Interviewer: The target is a BMC domain-containing protein from bacteria, with this sequence: MGKAYGFFEIPSVTAAVVALDIMCKTAEVEMVTWEKKLGGRLVTIVIRGDVSAVKQAMEAAQEGGIKQPVVQVVIPNPHEEILKLVWQSANRVIS

The starting nanobody, numbered sequentially along its chain, is: EVQLVESGGGVVQPGGSLRLSCVASRITFSSRHYAWYRQTPGNQRDWLATITPRGTTYYADSVKGRFTVSRDNAKNTVYLQMNSLRPEDTALYYCRDKDYDYWGQGTLVTVSS

Designer: All structures and effects on binding here are computed, not measured.

Interviewer: What happens with tyrosine 58 to valine and aspartate 99 to glutamate in the binder?

Designer: Predicted affinity is lower than for the starting design, our reference. Tyr58 in CDR2 rests against the target's Thr26, Gln56 and Ala60, and the smaller valine misses Ala60. In CDR3, Glu99 keeps the salt bridge to target Lys25, but neighbouring Arg96 and Lys98 lose theirs to target Glu28. Either mutation could be responsible.

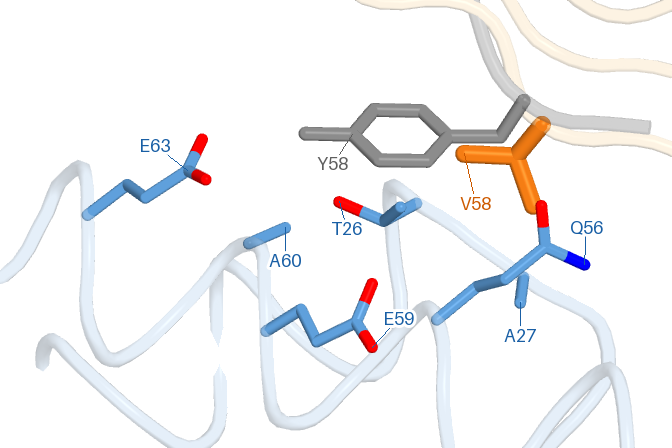
Tyrosine 58 to valine near target Thr26, Gln56 and Ala60, with the old side chain gray, the new one orange and target residues blue. Dashes in these pictures mark polar contacts in a single prediction; the text counts only contacts that most of the models share.

Interviewer: How about histidine 33 to tyrosine, tyrosine 58 to glutamine and lysine 98 to glutamate?

Designer: Affinity is predicted to be lower, and the binder docks differently. Position 33 in CDR1 leaves target Lys25 for Glu30, Arg48 and Trp87, hydrogen bonding to Glu30. Gln58 has no lasting contact. Lys98 pairs with target Glu28 in the reference, whereas Glu98 only grazes other residues, so charge repulsion may contribute to the move.

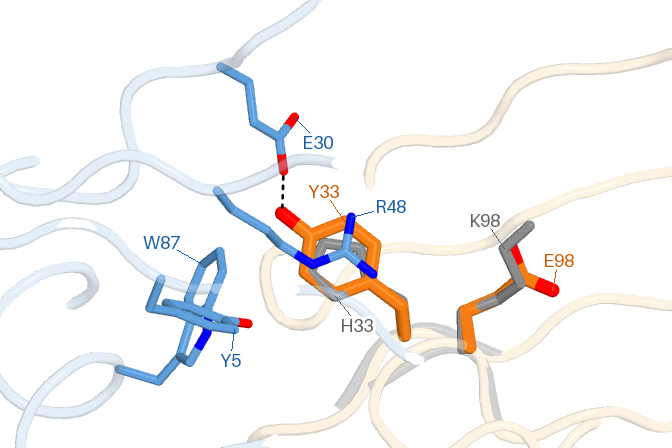
Lysine 98 to glutamate and histidine 33 to tyrosine near target Glu30, Arg48 and Trp87, with the old binder overlaid on the new pose.

Interviewer: And histidine 33 to glutamine with tyrosine 58 to histidine?

Designer: Predicted affinity is much lower. No reliable binding arrangement emerges, so the new contacts are unknown. Losing the ring against target Lys25 and shrinking the one against Thr26, Gln56 and Ala60 plausibly weakens the packing.

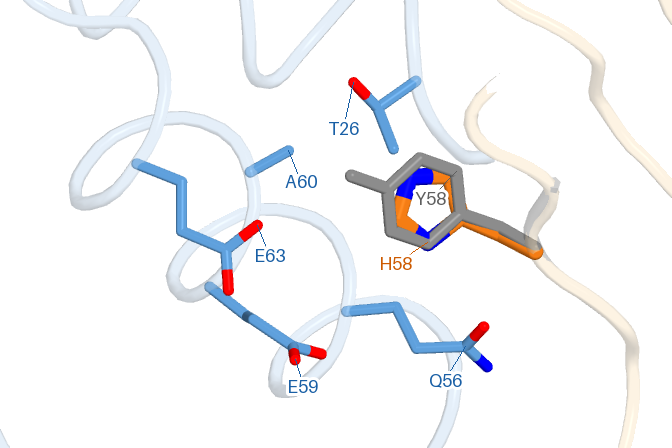
Tyrosine 58 to histidine, overlaid on the reference pose near target Thr26, Gln56 and Ala60.

Interviewer: Suppose we combine histidine 33 to glutamine, tyrosine 58 to glutamine and tyrosine 59 to threonine?

Designer: That gives far lower predicted affinity and an uncertain placement. Binder Tyr59 hydrogen bonds to target Gln56 through its backbone, which threonine could also do in principle. Removing three rings together may cost both packing and local shape.

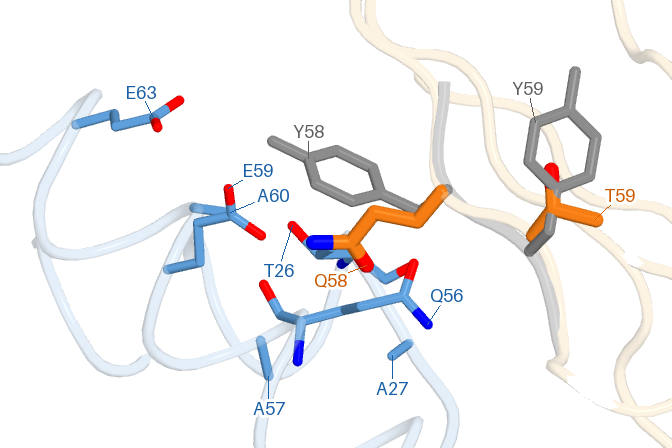
Tyrosine 58 to glutamine and tyrosine 59 to threonine, overlaid on the reference pose near target Thr26 and Gln56.

Interviewer: What about threonine 50 to aspartate, tyrosine 59 to histidine and lysine 98 to glutamate?

Designer: Expected affinity is much lower, with no dependable docking. Thr50 in CDR2 touches target Thr26 and hydrogen bonds to its backbone. Aspartate would bring a charge into that close contact, while Glu98 would face the like-charged target Glu28. The part played by His59 is unclear.

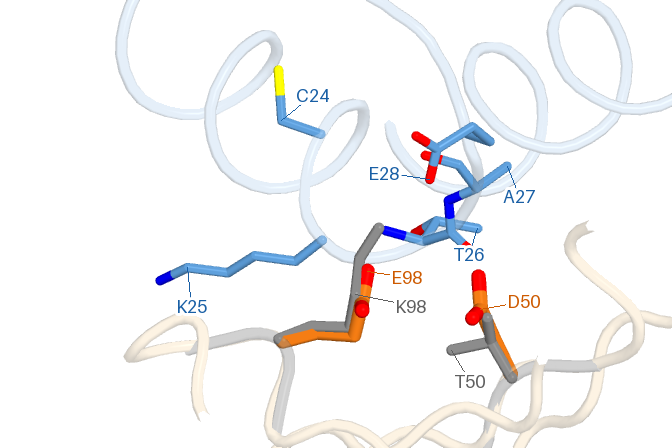
Lysine 98 to glutamate and threonine 50 to aspartate, overlaid on the reference pose near target Thr26 and Glu28.

Interviewer: How do threonine 28 to aspartate, arginine 32 to isoleucine and histidine 33 to tyrosine fare?

Designer: Predicted affinity is higher, and this candidate becomes the reference, with all three CDR1 mutations. Tyr33 lies against target Lys25, as histidine does, and its larger ring may cover the lysine's hydrocarbon stem better. Binder positions 28 and 32 have no persistent target contact before or after, but could influence loop shape or charge. No single mutation can take the credit.

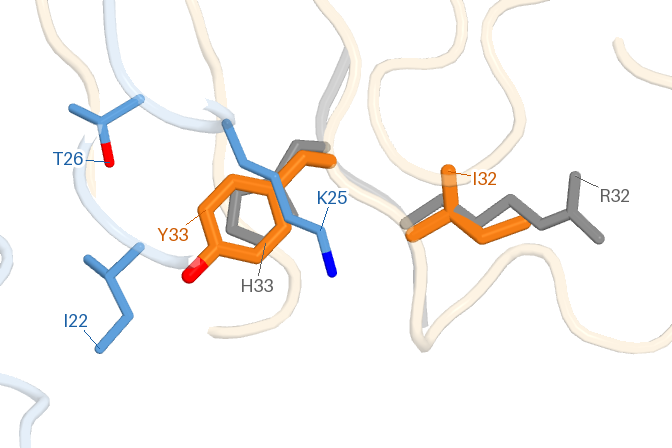
Histidine 33 to tyrosine and arginine 32 to isoleucine near target Ile22, Lys25 and Thr26.

Interviewer: From there, what about tyrosine 33 to threonine, arginine 96 to tyrosine and aspartate 99 to valine?

Designer: The prediction is for much lower affinity, without a settled position on the target. The candidate removes the ring beside target Lys25 and the charges that pair with Glu28 and Lys25. Neutral replacements cannot form those salt bridges.

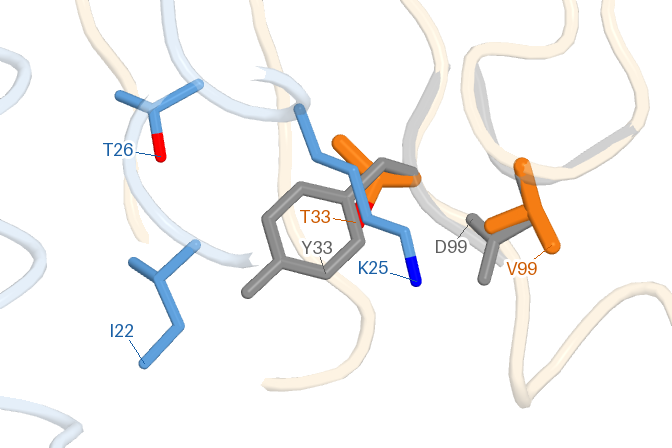
Aspartate 99 to valine and tyrosine 33 to threonine, overlaid on the reference pose near target Lys25.

Interviewer: And threonine 50 to isoleucine with tyrosine 59 to phenylalanine?

Designer: Computed affinity is far lower, and the docking is unreliable. Both mutations remove a hydroxyl. Tyr59 bonds to target Gln56 through its backbone, so I suspect position 50 more: isoleucine is bulkier and offers no side-chain hydrogen bond to target Thr26. Neither mutation is tested alone, though.

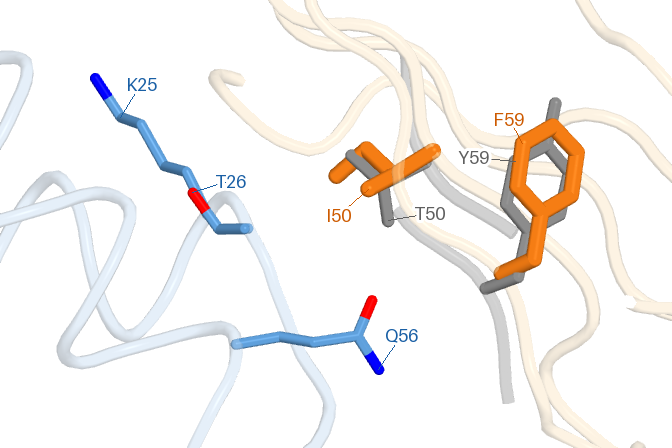
Threonine 50 to isoleucine and tyrosine 59 to phenylalanine near target Lys25, Thr26 and Gln56.

Interviewer: What do tyrosine 59 to serine and aspartate 99 to tryptophan do?

Designer: They leave predicted affinity much lower, with no trustworthy complex. Tryptophan puts a bulky neutral ring where a small acid pairs with target Lys25. Serine might also give less support to the backbone that meets target Gln56.

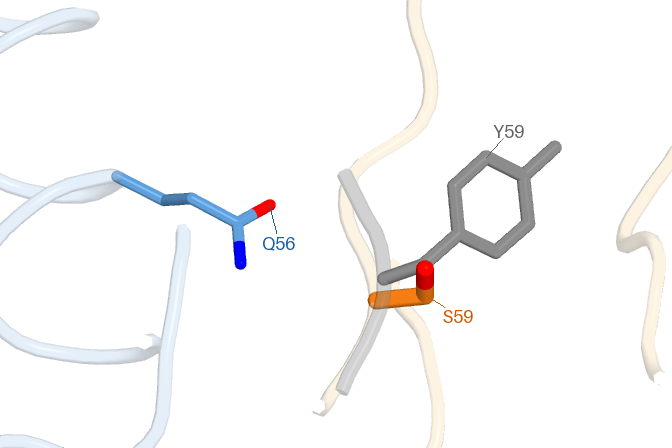
Tyrosine 59 to serine near target Gln56.

Interviewer: How about tyrosine 33 to glutamate, tyrosine 58 to threonine and lysine 98 to aspartate?

Designer: Modelled affinity is far lower, and the binder's position is unresolved. Glu33 might in principle attract target Lys25, but the candidate gives up two packing rings and turns the partner of target Glu28 into an acid.

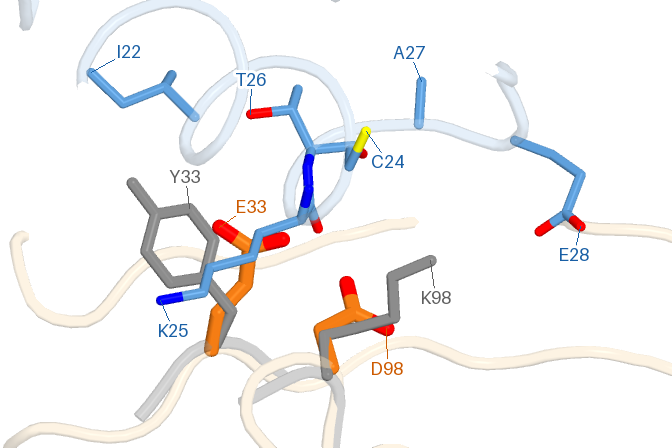
Lysine 98 to aspartate and tyrosine 33 to glutamate, overlaid on the reference pose near target Lys25 and Glu28.

Interviewer: And tyrosine 33 to alanine with aspartate 99 to glycine?

Designer: Much lower affinity is predicted, with no convincing fit. Both original residues touch target Lys25, one with a ring and one with an opposite charge. Their tiny replacements offer neither, and glycine may also loosen CDR3.

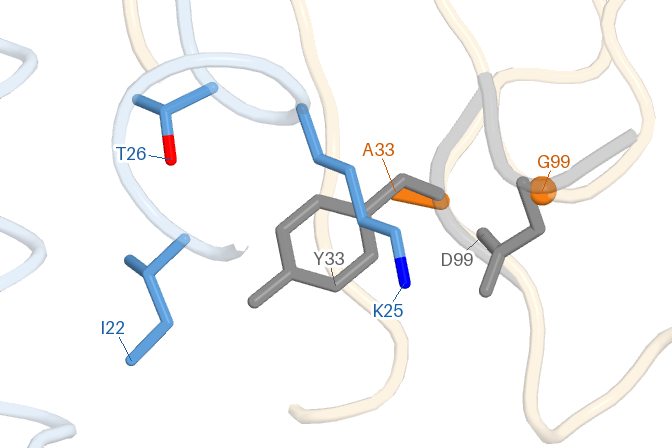
Aspartate 99 to glycine and tyrosine 33 to alanine, overlaid on the reference pose near target Lys25.

Interviewer: What follows from threonine 50 to asparagine and lysine 98 to glutamate?

Designer: Far lower predicted affinity, and no clear binding mode. Asparagine can hydrogen bond, but may not match threonine's geometry against target Thr26. Glutamate cannot replace the lysine's salt bridge to target Glu28 or its hydrogen bond to the Cys24 backbone.

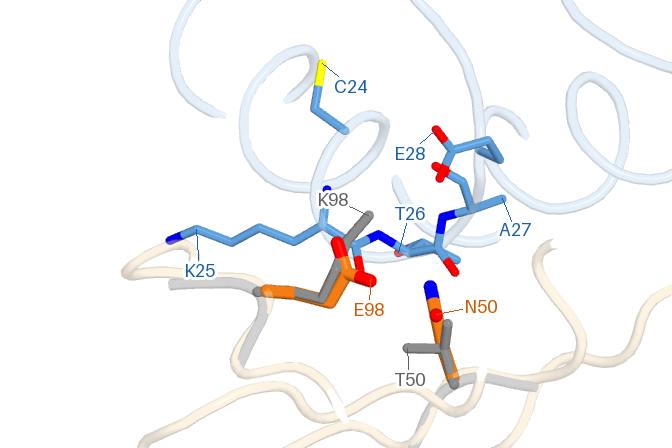
Lysine 98 to glutamate and threonine 50 to asparagine, overlaid on the reference pose near target Cys24, Thr26 and Glu28.

Interviewer: Take arginine 96 to asparagine, lysine 98 to tyrosine and aspartate 99 to glutamate. What then?

Designer: Predicted affinity ends up much lower, and the placement is doubtful. Glu99 keeps a charge suited to target Lys25, but CDR3 loses both positive partners for target Glu28. That suggests neutral side chains are poor substitutes here too.

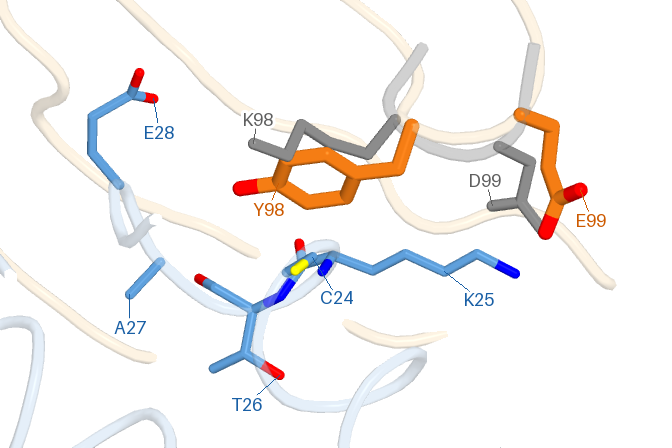
Lysine 98 to tyrosine and aspartate 99 to glutamate, overlaid on the reference pose near target Lys25 and Glu28.

Interviewer: What about tyrosine 58 to histidine, arginine 96 to tyrosine and aspartate 99 to glutamate?

Designer: Affinity is expected to be far lower, with no credible docking. Binder Lys98 remains, but apparently cannot make up for a smaller ring at 58, a longer acid at 99 and the loss of Arg96's pairing with target Glu28.

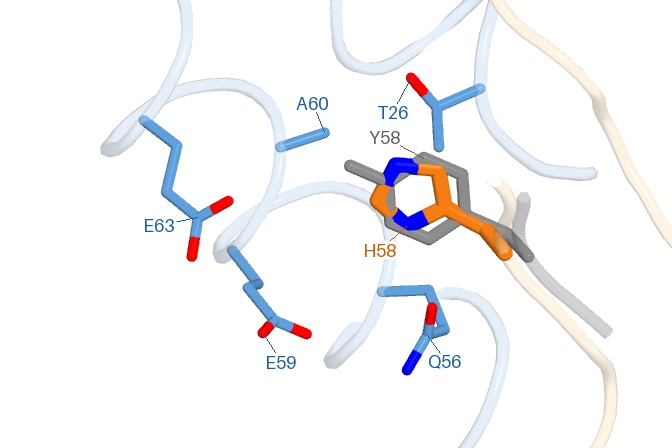
Tyrosine 58 to histidine near target Thr26, Gln56 and Ala60.

Interviewer: And tyrosine 59 to aspartate with aspartate 99 to phenylalanine?

Designer: This pair has much lower predicted affinity and no well-defined complex. Phenylalanine might pack against target Lys25, but cannot balance its charge. Asp59 may also disturb the backbone contact with target Gln56.

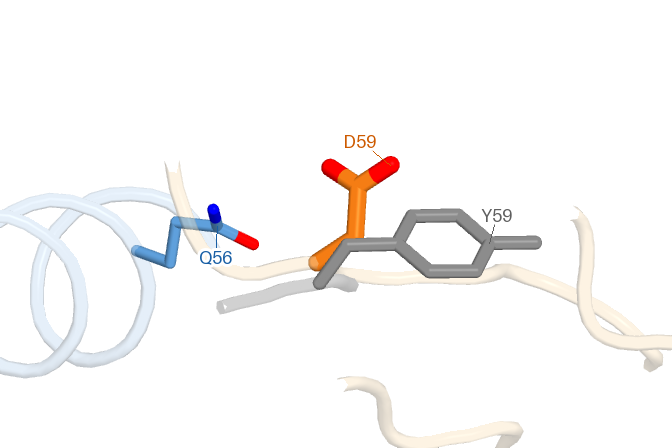
Tyrosine 59 to aspartate near target Gln56.

Interviewer: How does arginine 96 to threonine with lysine 98 to aspartate compare?

Designer: Its computed affinity is far lower, and its position is uncertain. Only the two salt-bridge partners of target Glu28 change, one turning neutral and the other negative. That supports the inference that this site favors positive charge.

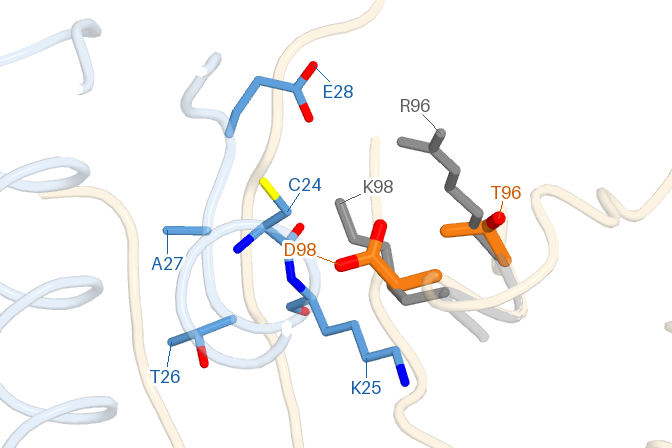
Lysine 98 to aspartate and arginine 96 to threonine, overlaid on the reference pose near target Glu28.

Interviewer: What about serine 31 to threonine, threonine 56 to asparagine and lysine 98 to arginine?

Designer: Predicted affinity is lower. Arg98 keeps the lysine's contacts with target Cys24, Lys25 and Glu28, and adds a hydrogen bond to the Ala27 backbone. Binder Asn56 now brushes target Glu63, and Tyr58 gains a hydrogen bond to it, while position 31 still has no stable contact. However, framework Trp47 stops touching target Glu28. The bulkier arginine might shift the fit, but the contacts do not clearly explain the result.

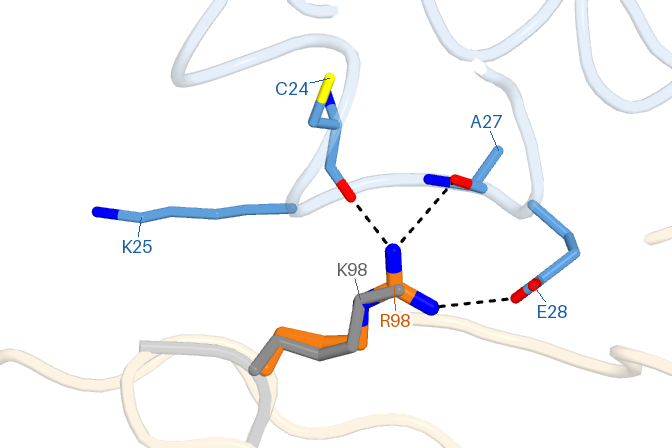
Lysine 98 to arginine near target Cys24, Lys25, Ala27 and Glu28.

Interviewer: And threonine 56 to asparagine with aspartate 101 to glycine?

Designer: Affinity is predicted to be higher, so both mutations join the reference. Asn56 in CDR2 lightly touches target Glu63, where threonine has no consistent contact. Position 101 in CDR3 has none either way, though removing an acid might suit a loop that approaches target Glu28. Asn56 also appears in the previous candidate, so it does not ensure a gain.

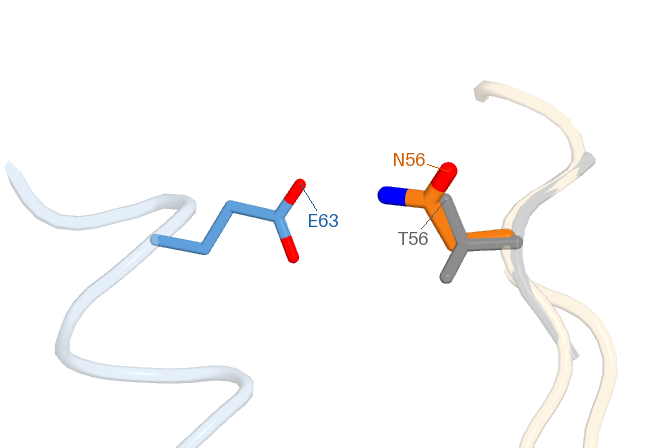
Threonine 56 to asparagine near target Glu63.

Interviewer: What happens with tyrosine 34 to phenylalanine and threonine 52 to asparagine?

Designer: Higher affinity is predicted, and both are carried forward. Neither position, in CDR1 and CDR2 respectively, makes lasting contact with the target before or after, so contacts do not explain the gain. They adjoin or lie close to binder Tyr33 and Thr50, and might help position them.

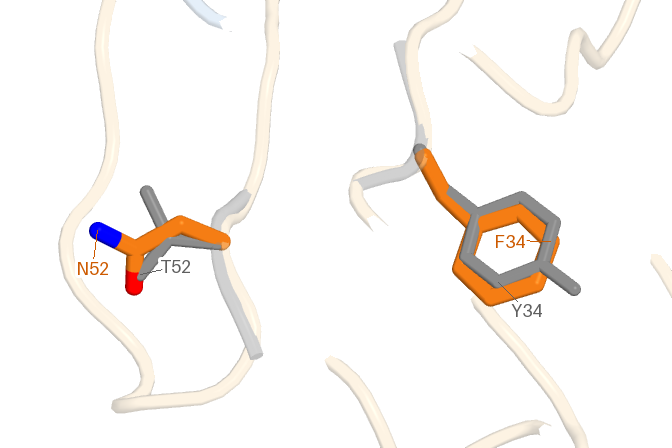
Tyrosine 34 to phenylalanine and threonine 52 to asparagine, with no target residue close enough to draw.

Interviewer: Which design is best overall?

Designer: That candidate, with far higher predicted affinity than the start and a confidently modelled interface. It carries Asp28, Ile32, Tyr33, Phe34, Asn52, Asn56 and Gly101, and its sequence is: EVQLVESGGGVVQPGGSLRLSCVASRIDFSSIYFAWYRQTPGNQRDWLATINPRGNTYYADSVKGRFTVSRDNAKNTVYLQMNSLRPEDTALYYCRDKDYGYWGQGTLVTVSS

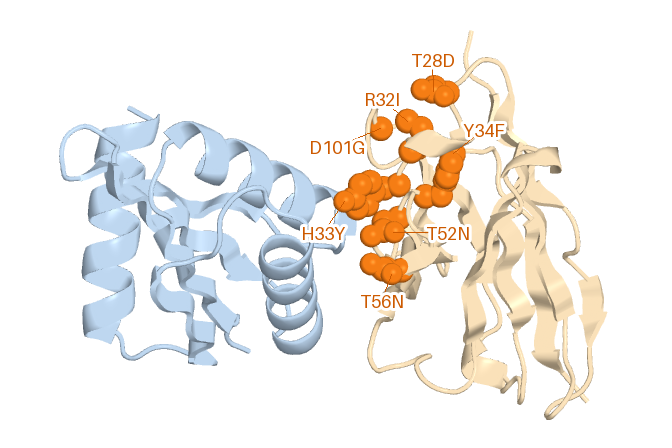
The final complex, with the target pale blue, the binder pale orange and side chains that differ from the start as orange spheres.

Interviewer: So what does this target want from a binder?

Designer: The predictions favor complementary charges at the end of a target helix and the loop after it: binder Asp99 for target Lys25, and binder Lys98 for target Glu28. Arg96 looks worth keeping too, although its salt bridge is absent from the final model.

They also favor aromatic packing, with binder Tyr33 on target Lys25 and Thr26, Tyr58 on Thr26, Gln56 and Ala60, and Trp47 on Ala27, Glu28 and Ala53. Small, polar Thr50 suits the target's Thr26 backbone. Binder Tyr37, Asp61 and the Tyr59 backbone add hydrogen bonds to target Glu28, Ser52 and Gln56, respectively.

They disfavor combinations that remove or reverse the CDR3 charges, shrink the rings or replace Thr50, and even candidates with charge-preserving swaps at 98 or 99 fare worse. The predicted gains come with the core chemistry intact, a larger ring at 33 and changes around the edges. Since every candidate combines mutations, each single-position preference remains an inference.